Designing a minibinder against a bacterial PrcB family protein

The target, a protease complex subunit PrcB family protein: MKAGHILALCVISGAAGAQIAGQSPWKAIQYRNVAQGNQSRIQEARTDIITNAQQWQQLYSQMAGDPKPGFTPAPVLADFNRQDLIVVHTGKKFTSGHGVYISMIRQERATEVAVDVVISQPTANSQVQRLTNSPYVVTVVEKQRVPYTFRSTFAYTTTTYPGGNPGHGQCRCTCGGCCCRSNSGFNPGKQNNSAMGGEICPPIQQTRSGGE

The starting minibinder, 66 residues long: DDDDDDDNLLHILVITKDGEKYPYQAPLNKIKKVVKILKKKYKNIKKIIIEVSSIEDFNKLIEVMP

Predicted complex (target, then binder):
């Protein structure tokens, strides 16, 4: 497996953006995709900036489809004293092969922070299953003093997910860490926040190395 | 006609599998039509990059993209 090489390449990509000649250097913003999946009860395209635990509990209850508000406690995914969550839903999809994740967060201008969102879509030639789903990603980021802007990358790939849900017991690793599915009995660790019906991405010591 | 050049135009960047880059502009309410035309024009699209400045416009973009 070449996971270590992939992680190094992703880190290099962030640094390259910061060295544009003759202009203000870009600042890479520390972030991590902490959960992703496609089994959210939220069916519309929406993006939420979650700045406190109450907002997170409200959104999580909608994602879980709770019979009562707050029936299932939201997992702890951020320290809201210094972090926010960015949560992106693509909305309802009728086939497999769709996904969403944040590929980079950076400050290119003093007045805003840019969030690069990758939205994966199957091509017409993809082998897909007909199933209703709602792809989402939950990303933790250090609080910013300026508003966010968004850059969407709509990536068209020929998907070959034969015969199954691609997220069962699988881990997806990005530059910000790995996201592992937890709703099939897979539990990547005690610090991971579970019970969302999707992947919970374990922290890789990133938030605690700064002197908790 | 809704073709104008005001400050509501979104920048669209089509990137082909060959790595060629083709810039376009369109208002949000024409994005679906423009992208469908681009997908017929370019047979080898790898990705389409579109920048928006607000969460509201970002949600609308995700909803309408083919």
């Amino acid at each position: 497996m070449k996971a270590g090489h992939i992680l190094a390449l992703c880190v290099i990509s962030g640094a390259a953006g910061a060295q544009i000649a003759g202009q203000s250097p870009w600042k890479a913003i520390q972030y991590r995709n902490v959960a992703q999946g496609n089994q959210s009860r939220i069916q519309e395209a929406r993006t939420d900036i979650i700045t406190n635990a109450q907002q997170w509990q409200q959104l999580y209850s909608q994602m879980a489809g709770d019979p009562k508000p707050g029936f299932t406690p939201a997992p702890v995914l951020a320290d809201f004293n210094r972090q926010d969550l960015i949560v992106v839903h693509t909305g309802k999809k009728f086939t497999s092969g769709h996904g969403v994740y944040i590929s980079m967060i950076r400050q290119e201008r003093a007045t805003e922070v840019a969030v690069d969102v990758v939205i994966s879509q199957p091509t017409a030639n993809s082998q897909v299953q007909r199933l209703t789903n709602s792809p989402y990603v939950v990303t933790v980021v250090e609080k910013q003093r300026v508003p966010y802007t968004f850059r969407s990358t709509f990536a068209y790939t020929t998907t070959t997910y034969p015969g199954g849900n691609p997220g069962h017991g699988q881990c997806r690793c990005t530059c910000g860490g790995c996201c592992c599915r937890s709703n099939s009995g897979f539990n990547p660790g005690k610090q991971n926040n579970s019970a969302m019906g999707g992947e919970i991405c374990p922290p890789i010591q990133q938030t605690r190395s700064g002197g908790e | 006609d809704d073709d104008d050049d005001d400050d509501n135009l979104l920048h669209i960047l089509v990137i082909t599998k060959d790595g060629e880059k083709y810039p376009y502009q369109a208002p949000l309410n024409k994005i679906k039509k423009v992208v469908k035309i681009l997908k017929k024009k370019y047979k080898n699209i790898k990705k389409i990059i579109i920048e928006v400045s607000s969460i509201e416009d970002f949600n609308k973009l995700i909803e309408v993209m083919p």

The site combined the edge of a target strand, T149 to Y156, with a neighbouring, largely nonpolar surface that included target T47, I49, V88, V117 and I119. The binder's third strand paired with that edge through backbone hydrogen bonds, while its second helix lay across the surface. None of these binders was made or assayed; all structures and binding effects are predictions.

1. The swap S53L, in the loop after the binder's third strand, was predicted to weaken binding. Serine had grazed target Y148 and T149, and leucine only grazed T149. Such marginal contacts did not explain the loss. The starting design remained the current lead.

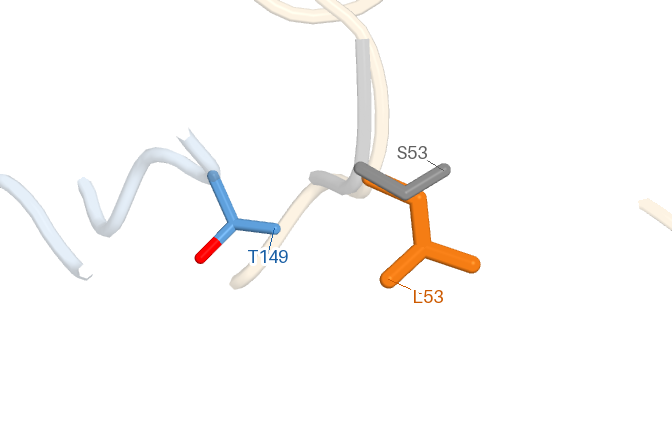
S53L is shown near target T149, with the old side chain gray, the new one orange and the target blue. Here and below, any dashes link polar atoms that lie close in one sampled model; the text counts only contacts that most of the models share.

2. With I55D, in the second helix, predicted binding was far weaker. Isoleucine had rested against target T47, I49 and F150, whereas the variant could not be placed reliably. Burying a charge is costly, so aspartate probably suited this nonpolar patch poorly. The swap was dropped.

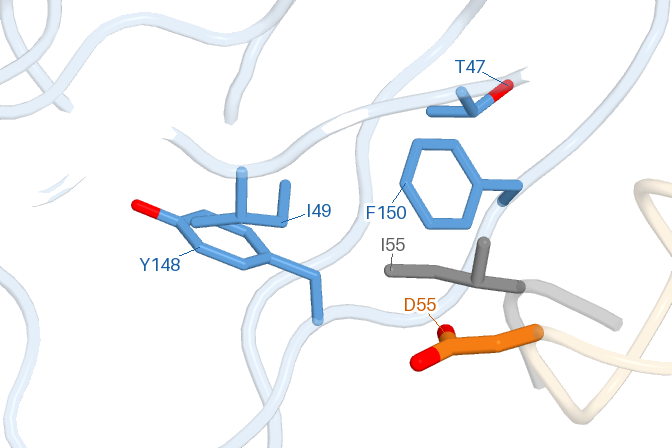
I55D is overlaid on the earlier pose beside target T47, I49, Y148 and F150.

3. The strand swap I48L and the loop swaps V52R and S53L were together predicted to strengthen binding. L48 kept the backbone hydrogen bond to target F154 but lost contact with Y156. R52 gave up valine's packing against target F150, kept the backbone bond and formed a salt bridge to target E112, although it also approached the like-charged R109. L53 added a backbone bond to target F150. Since S53L alone had been unfavorable, either its effect depended on its neighbours or the other swaps outweighed it. This variant became the current lead.

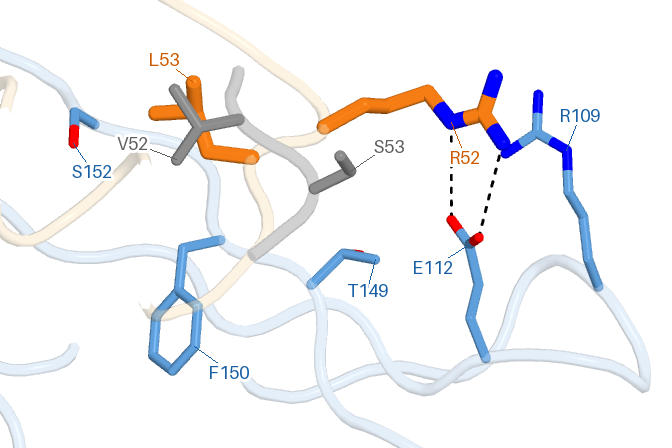
V52R and S53L appear with target R109, E112, T149, F150 and S152.

4. Combining L48G in the strand with F58L in the second helix made predicted binding much weaker. L48 had paired with target F154, and F58 had nestled among target T47, V88, V117, F150 and S152. No dependable complex emerged. Glycine may have loosened the strand, or leucine may have underfilled the ring's space. Neither was kept.

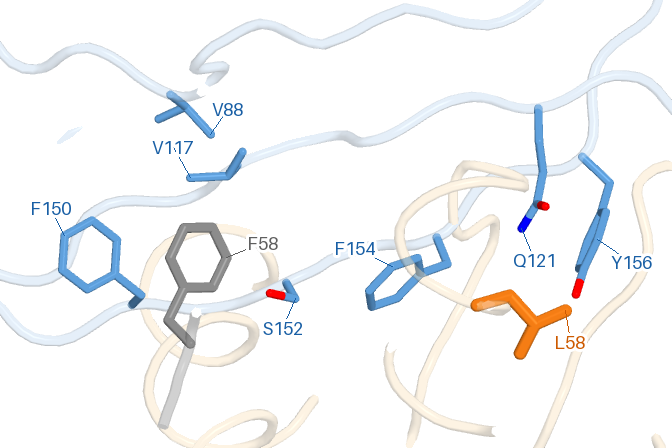
F58L is overlaid on the earlier pose among target V88, V117, F150 and S152.

5. A variant carrying I50V, E51Q and F58L was predicted to weaken binding greatly. In the current lead, I50 hydrogen-bonded to the backbone of target S152, and loop residue E51 formed a salt bridge with target R151. The variant's placement was uncertain, and it was discarded. The recurrence of F58L suggested a need for the aromatic ring, but this swap was never tried alone.

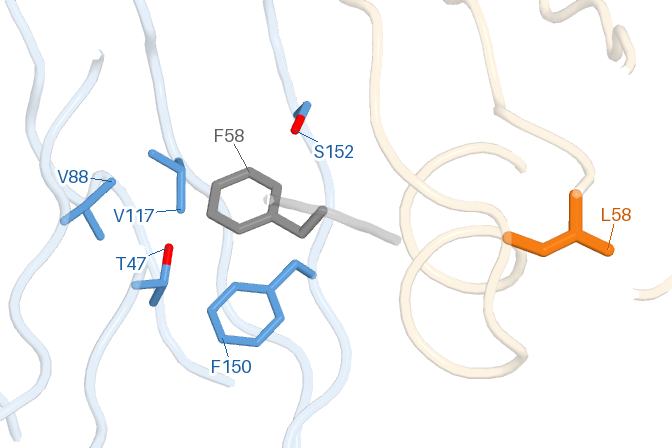
F58L is superimposed on the earlier pose near target T47, V88, V117 and F150.

6. For I49Y with L53S, predicted binding was far weaker. The binder's strand residue I49 had lain against target R151 and T153, and L53 had bonded to the backbone of target F150. Tyrosine may have been too bulky, or serine may have altered the loop, but there was no reliable structure to tell. The current lead stood.

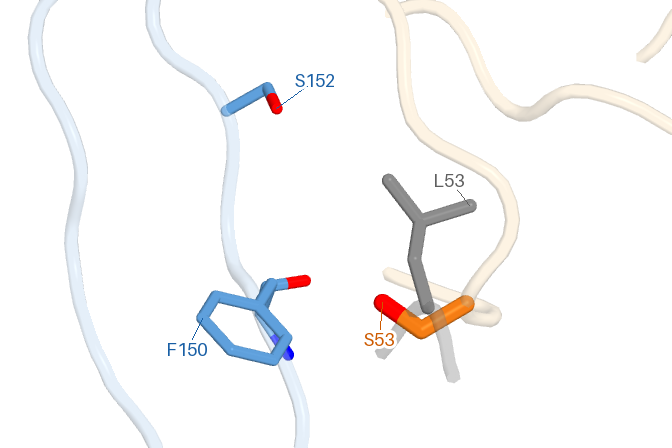
L53S is overlaid on the earlier pose beside target F150 and S152.

7. The second-helix swaps N59D and L61I were predicted to weaken binding sharply. N59 had hydrogen-bonded to both the backbone and side chain of target T47, while L61 touched target F154. The variant found no convincing position and was set aside. Aspartate lacks asparagine's side-chain hydrogen-bond donor, and isoleucine branches closer to the backbone than leucine; either difference could have mattered.

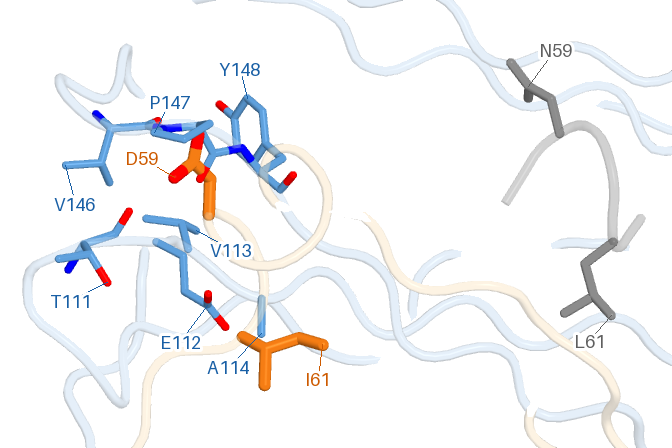
N59D and L61I are overlaid on the earlier pose, with target T111 to A114 and V146 to Y148 drawn.

8. Predicted binding was much weaker after I45R, R52L and I62N. Loop residue I45 had contacted target Y156, R52 had paired with target E112, and helix residue I62 had covered target A45, T90 and I119. The variant, which could not be positioned with confidence, put polar groups at packing sites and removed a salt-bridging charge. Any of these changes might have been responsible, and none was retained.

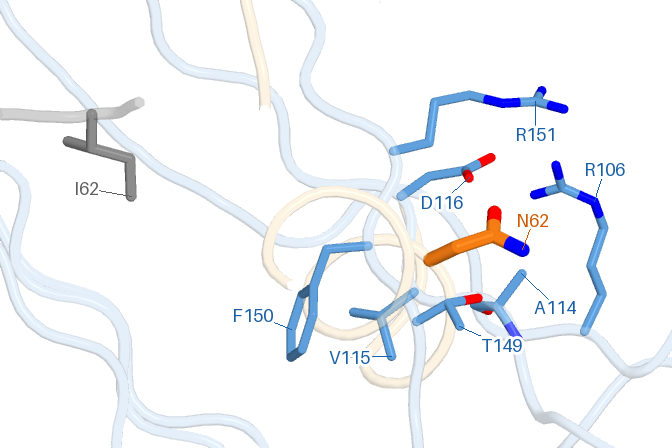
I62N is overlaid on the earlier pose, with target A114 to D116 and T149 to R151 drawn.

9. Together, L48K, L61M and M65L were predicted to weaken binding greatly. All the original residues had met target F154, L48 through its backbone and L61 and M65 through packing. The new contacts could not be established, although a charge and reshaped side chains may have disturbed the fit around that ring. The current lead was unchanged.

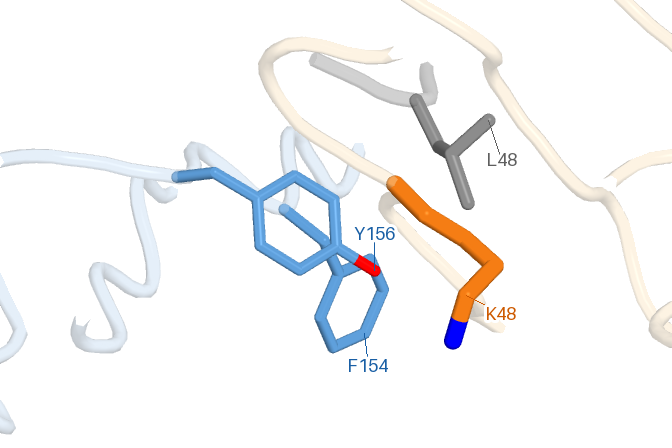
L48K is superimposed on the earlier pose near target F154 and Y156.

10. With the loop swap E51D, predicted binding was far stronger. The shorter aspartate still lay against target R151 but no longer formed a salt bridge with it. Meanwhile, binder R52 gained a salt bridge to target E108, and binder F58 lost contact with target S152. Shortening the acid may have let the adjacent arginine engage the target's acidic loop more fully. This variant became the current lead.

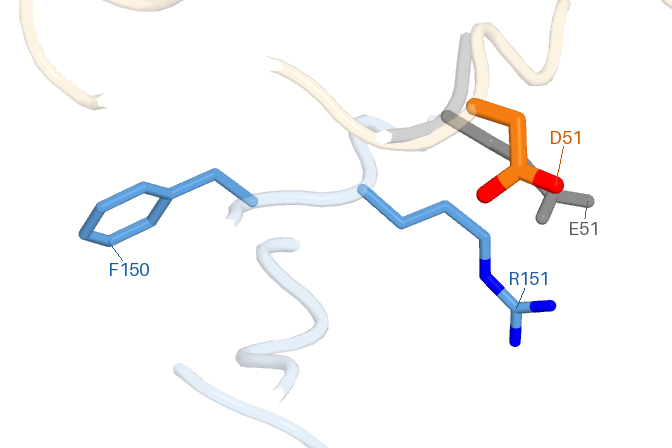
E51D appears beside target F150 and R151.

11. The strand swap I50N was predicted to weaken binding severely. In the current lead, I50 bonded to the backbone of target S152 and leaned on F154; with asparagine, no trustworthy arrangement was found. Because asparagine can make the same backbone bonds, the likelier cause was the loss of nonpolar packing. Isoleucine stayed.

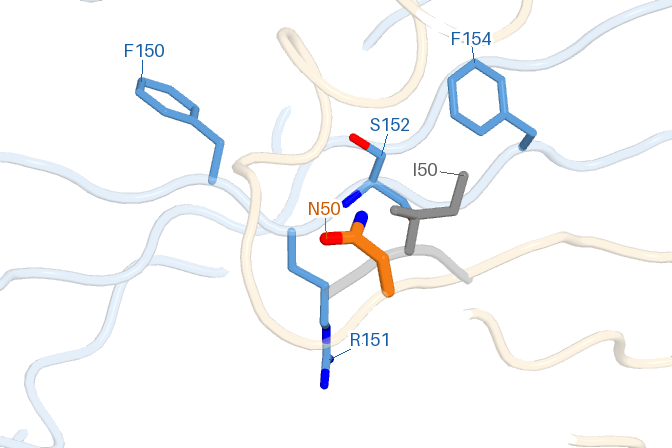
I50N is overlaid on the earlier pose beside target F150, R151, S152 and F154.

12. Introducing L48P, I49K and S54F left predicted binding far weaker. L48 had paired with target F154, binder I49 had contacted target R151 and T153, and loop residue S54 had brushed target F150. The binding mode was unresolved, and the variant was dropped. Proline lacks the backbone NH used in strand pairing, and lysine could repel target R151, though neither effect was isolated.

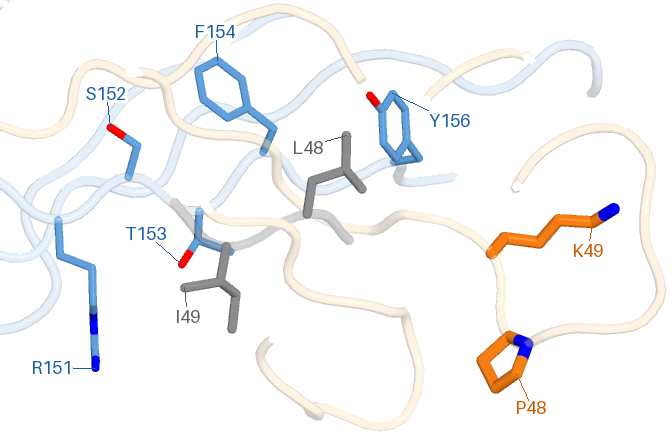
L48P and I49K are overlaid on the earlier pose along target R151 to F154 and Y156.

13. The binder swap I49V left predicted binding essentially unchanged. Valine lay against target R151 and T153 just as isoleucine had, suggesting that a smaller branched side chain sufficed at this strand position. The current lead kept isoleucine.

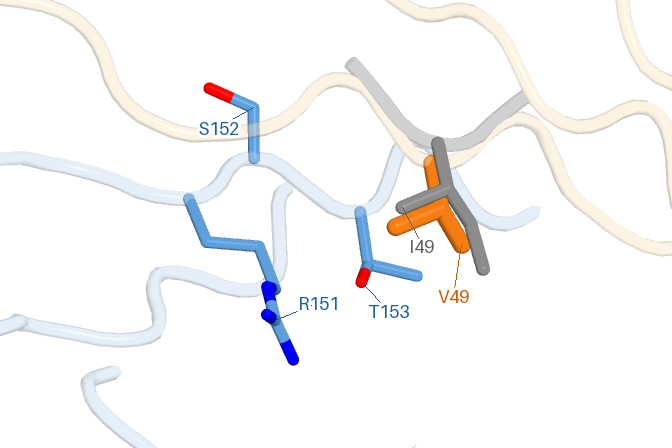
Binder I49V appears with target R151, S152 and T153.

14. Pairing L53F with I55E was predicted to weaken binding greatly. L53 had made a backbone bond to target F150, and I55 had covered target T47, I49 and F150. The variant had no well-defined placement and was not kept. As with I55D, an acid on this nonpolar patch was a plausible cause, although L53F may have contributed.

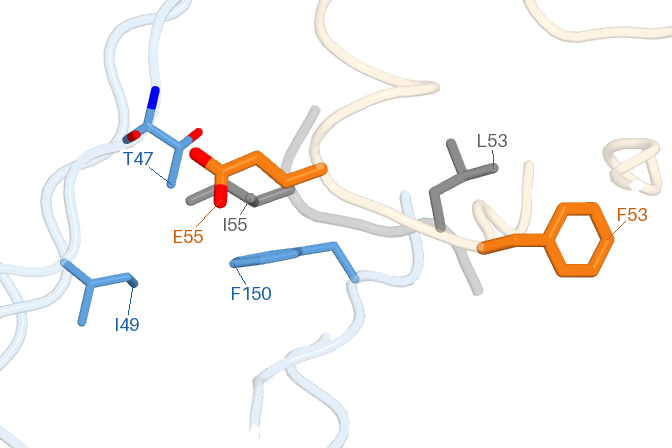
I55E and L53F are overlaid on the earlier pose near target T47, I49 and F150.

15. Predicted binding was stronger with V34A in the first helix and E63S in the second. Position 34 had no persistent target contact before or after, and position 63 only skimmed target A45 in both designs. Elsewhere, binder F58 regained target S152, binder I62 exchanged target T90 for F154, and target R151 lost its packing with binder D51 while coming near the like-charged R52. These mixed shifts did not clearly explain the gain. Both swaps entered the current lead.

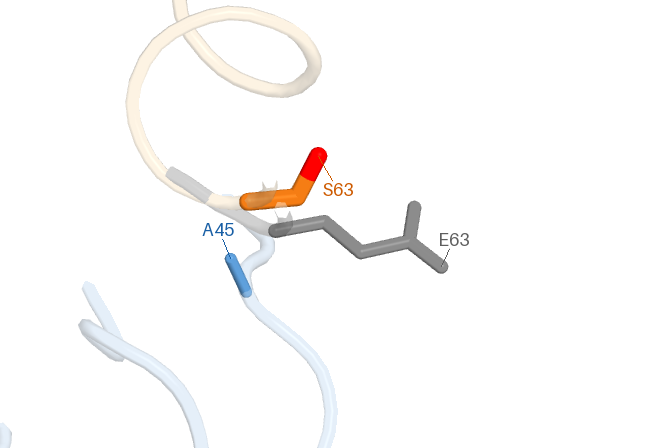
E63S appears beside target A45.

16. The swaps S54P and I55E were predicted to weaken binding by a wide margin. The binder adopted a different pose, in which P54 lacked serine's light touch on target F150, and E55 merely brushed target F80 instead of covering T47, I49 and F150. This again fitted a need for a nonpolar residue at position 55, though proline's share was unknown. The current lead stood.

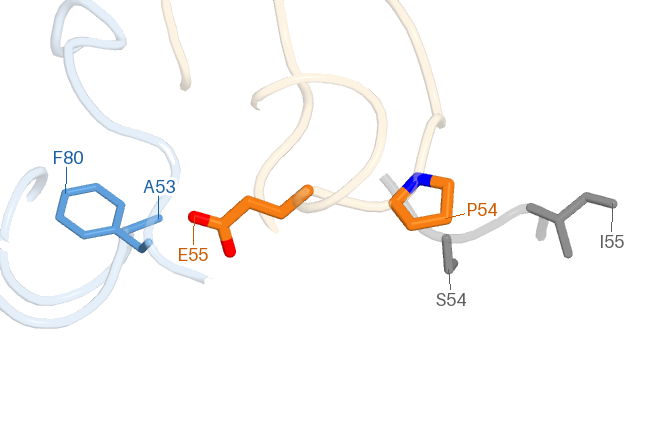
I55E and S54P are shown near target A53 and F80, with the old binder laid onto the new pose.

17. With K47Y, D51F and I62M, predicted binding was much weaker. Strand residue K47 had lain against target T153 and A155, D51 had grazed target F150 and R151, and I62 had fitted against target A45, I119 and F154. No reliable complex was obtained, and the swaps were discarded. Aromatic bulk, loss of the short acid or altered helix packing could each have contributed.

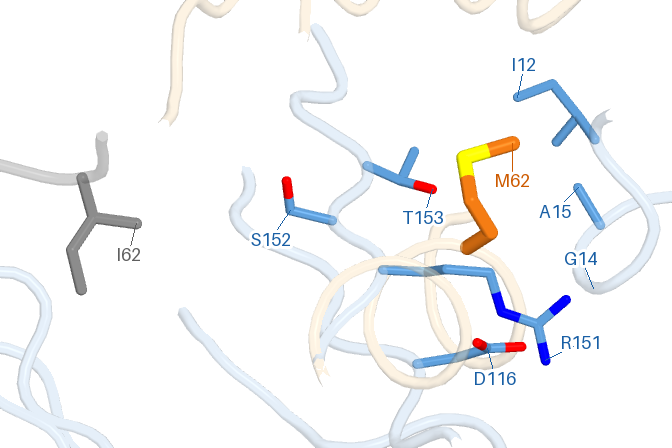
I62M is overlaid on the earlier pose, with target residues including D116, R151, S152 and T153 drawn.

The best design was variant 15, which carried V34A, I48L, E51D, V52R, S53L and E63S. Its interface was modelled with confidence, and its predicted binding was far stronger than that of the starting design.

Its sequence: DDDDDDDNLLHILVITKDGEKYPYQAPLNKIKKAVKILKKKYKNIKKLIIDRLSIEDFNKLISVMP

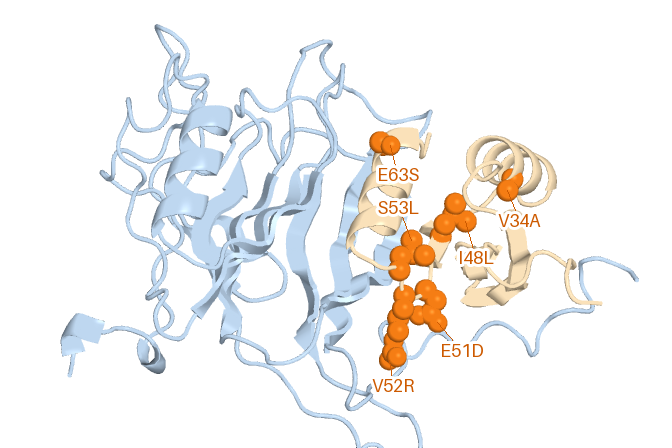
The final complex is shown with the target pale blue, the binder pale orange and side chains that differ from the start as orange spheres.

Against this target, the predictions favored a binder whose backbone, at positions 46, 48, 50 and 53, paired with the target strand from F150 to Y156. They favored nonpolar side chains along that stretch: leucine or isoleucine at 48, isoleucine or valine at 49, and isoleucine at 50. In the binder's loop, they preferred aspartate to glutamate at 51, beside an arginine at 52 that reached target E108 and E112. On the helix, the favored designs kept nonpolar I55, L61 and I62, aromatic F58, and the N59 amide bonded to target T47.

The clearest things to avoid were an acid at binder position 55 and a polar residue such as asparagine at 50. Glycine, proline or lysine at 48, leucine at 58, and replacements at 59, 61 or 62 also accompanied much weaker predicted binding, but only in combinations that left their individual effects uncertain.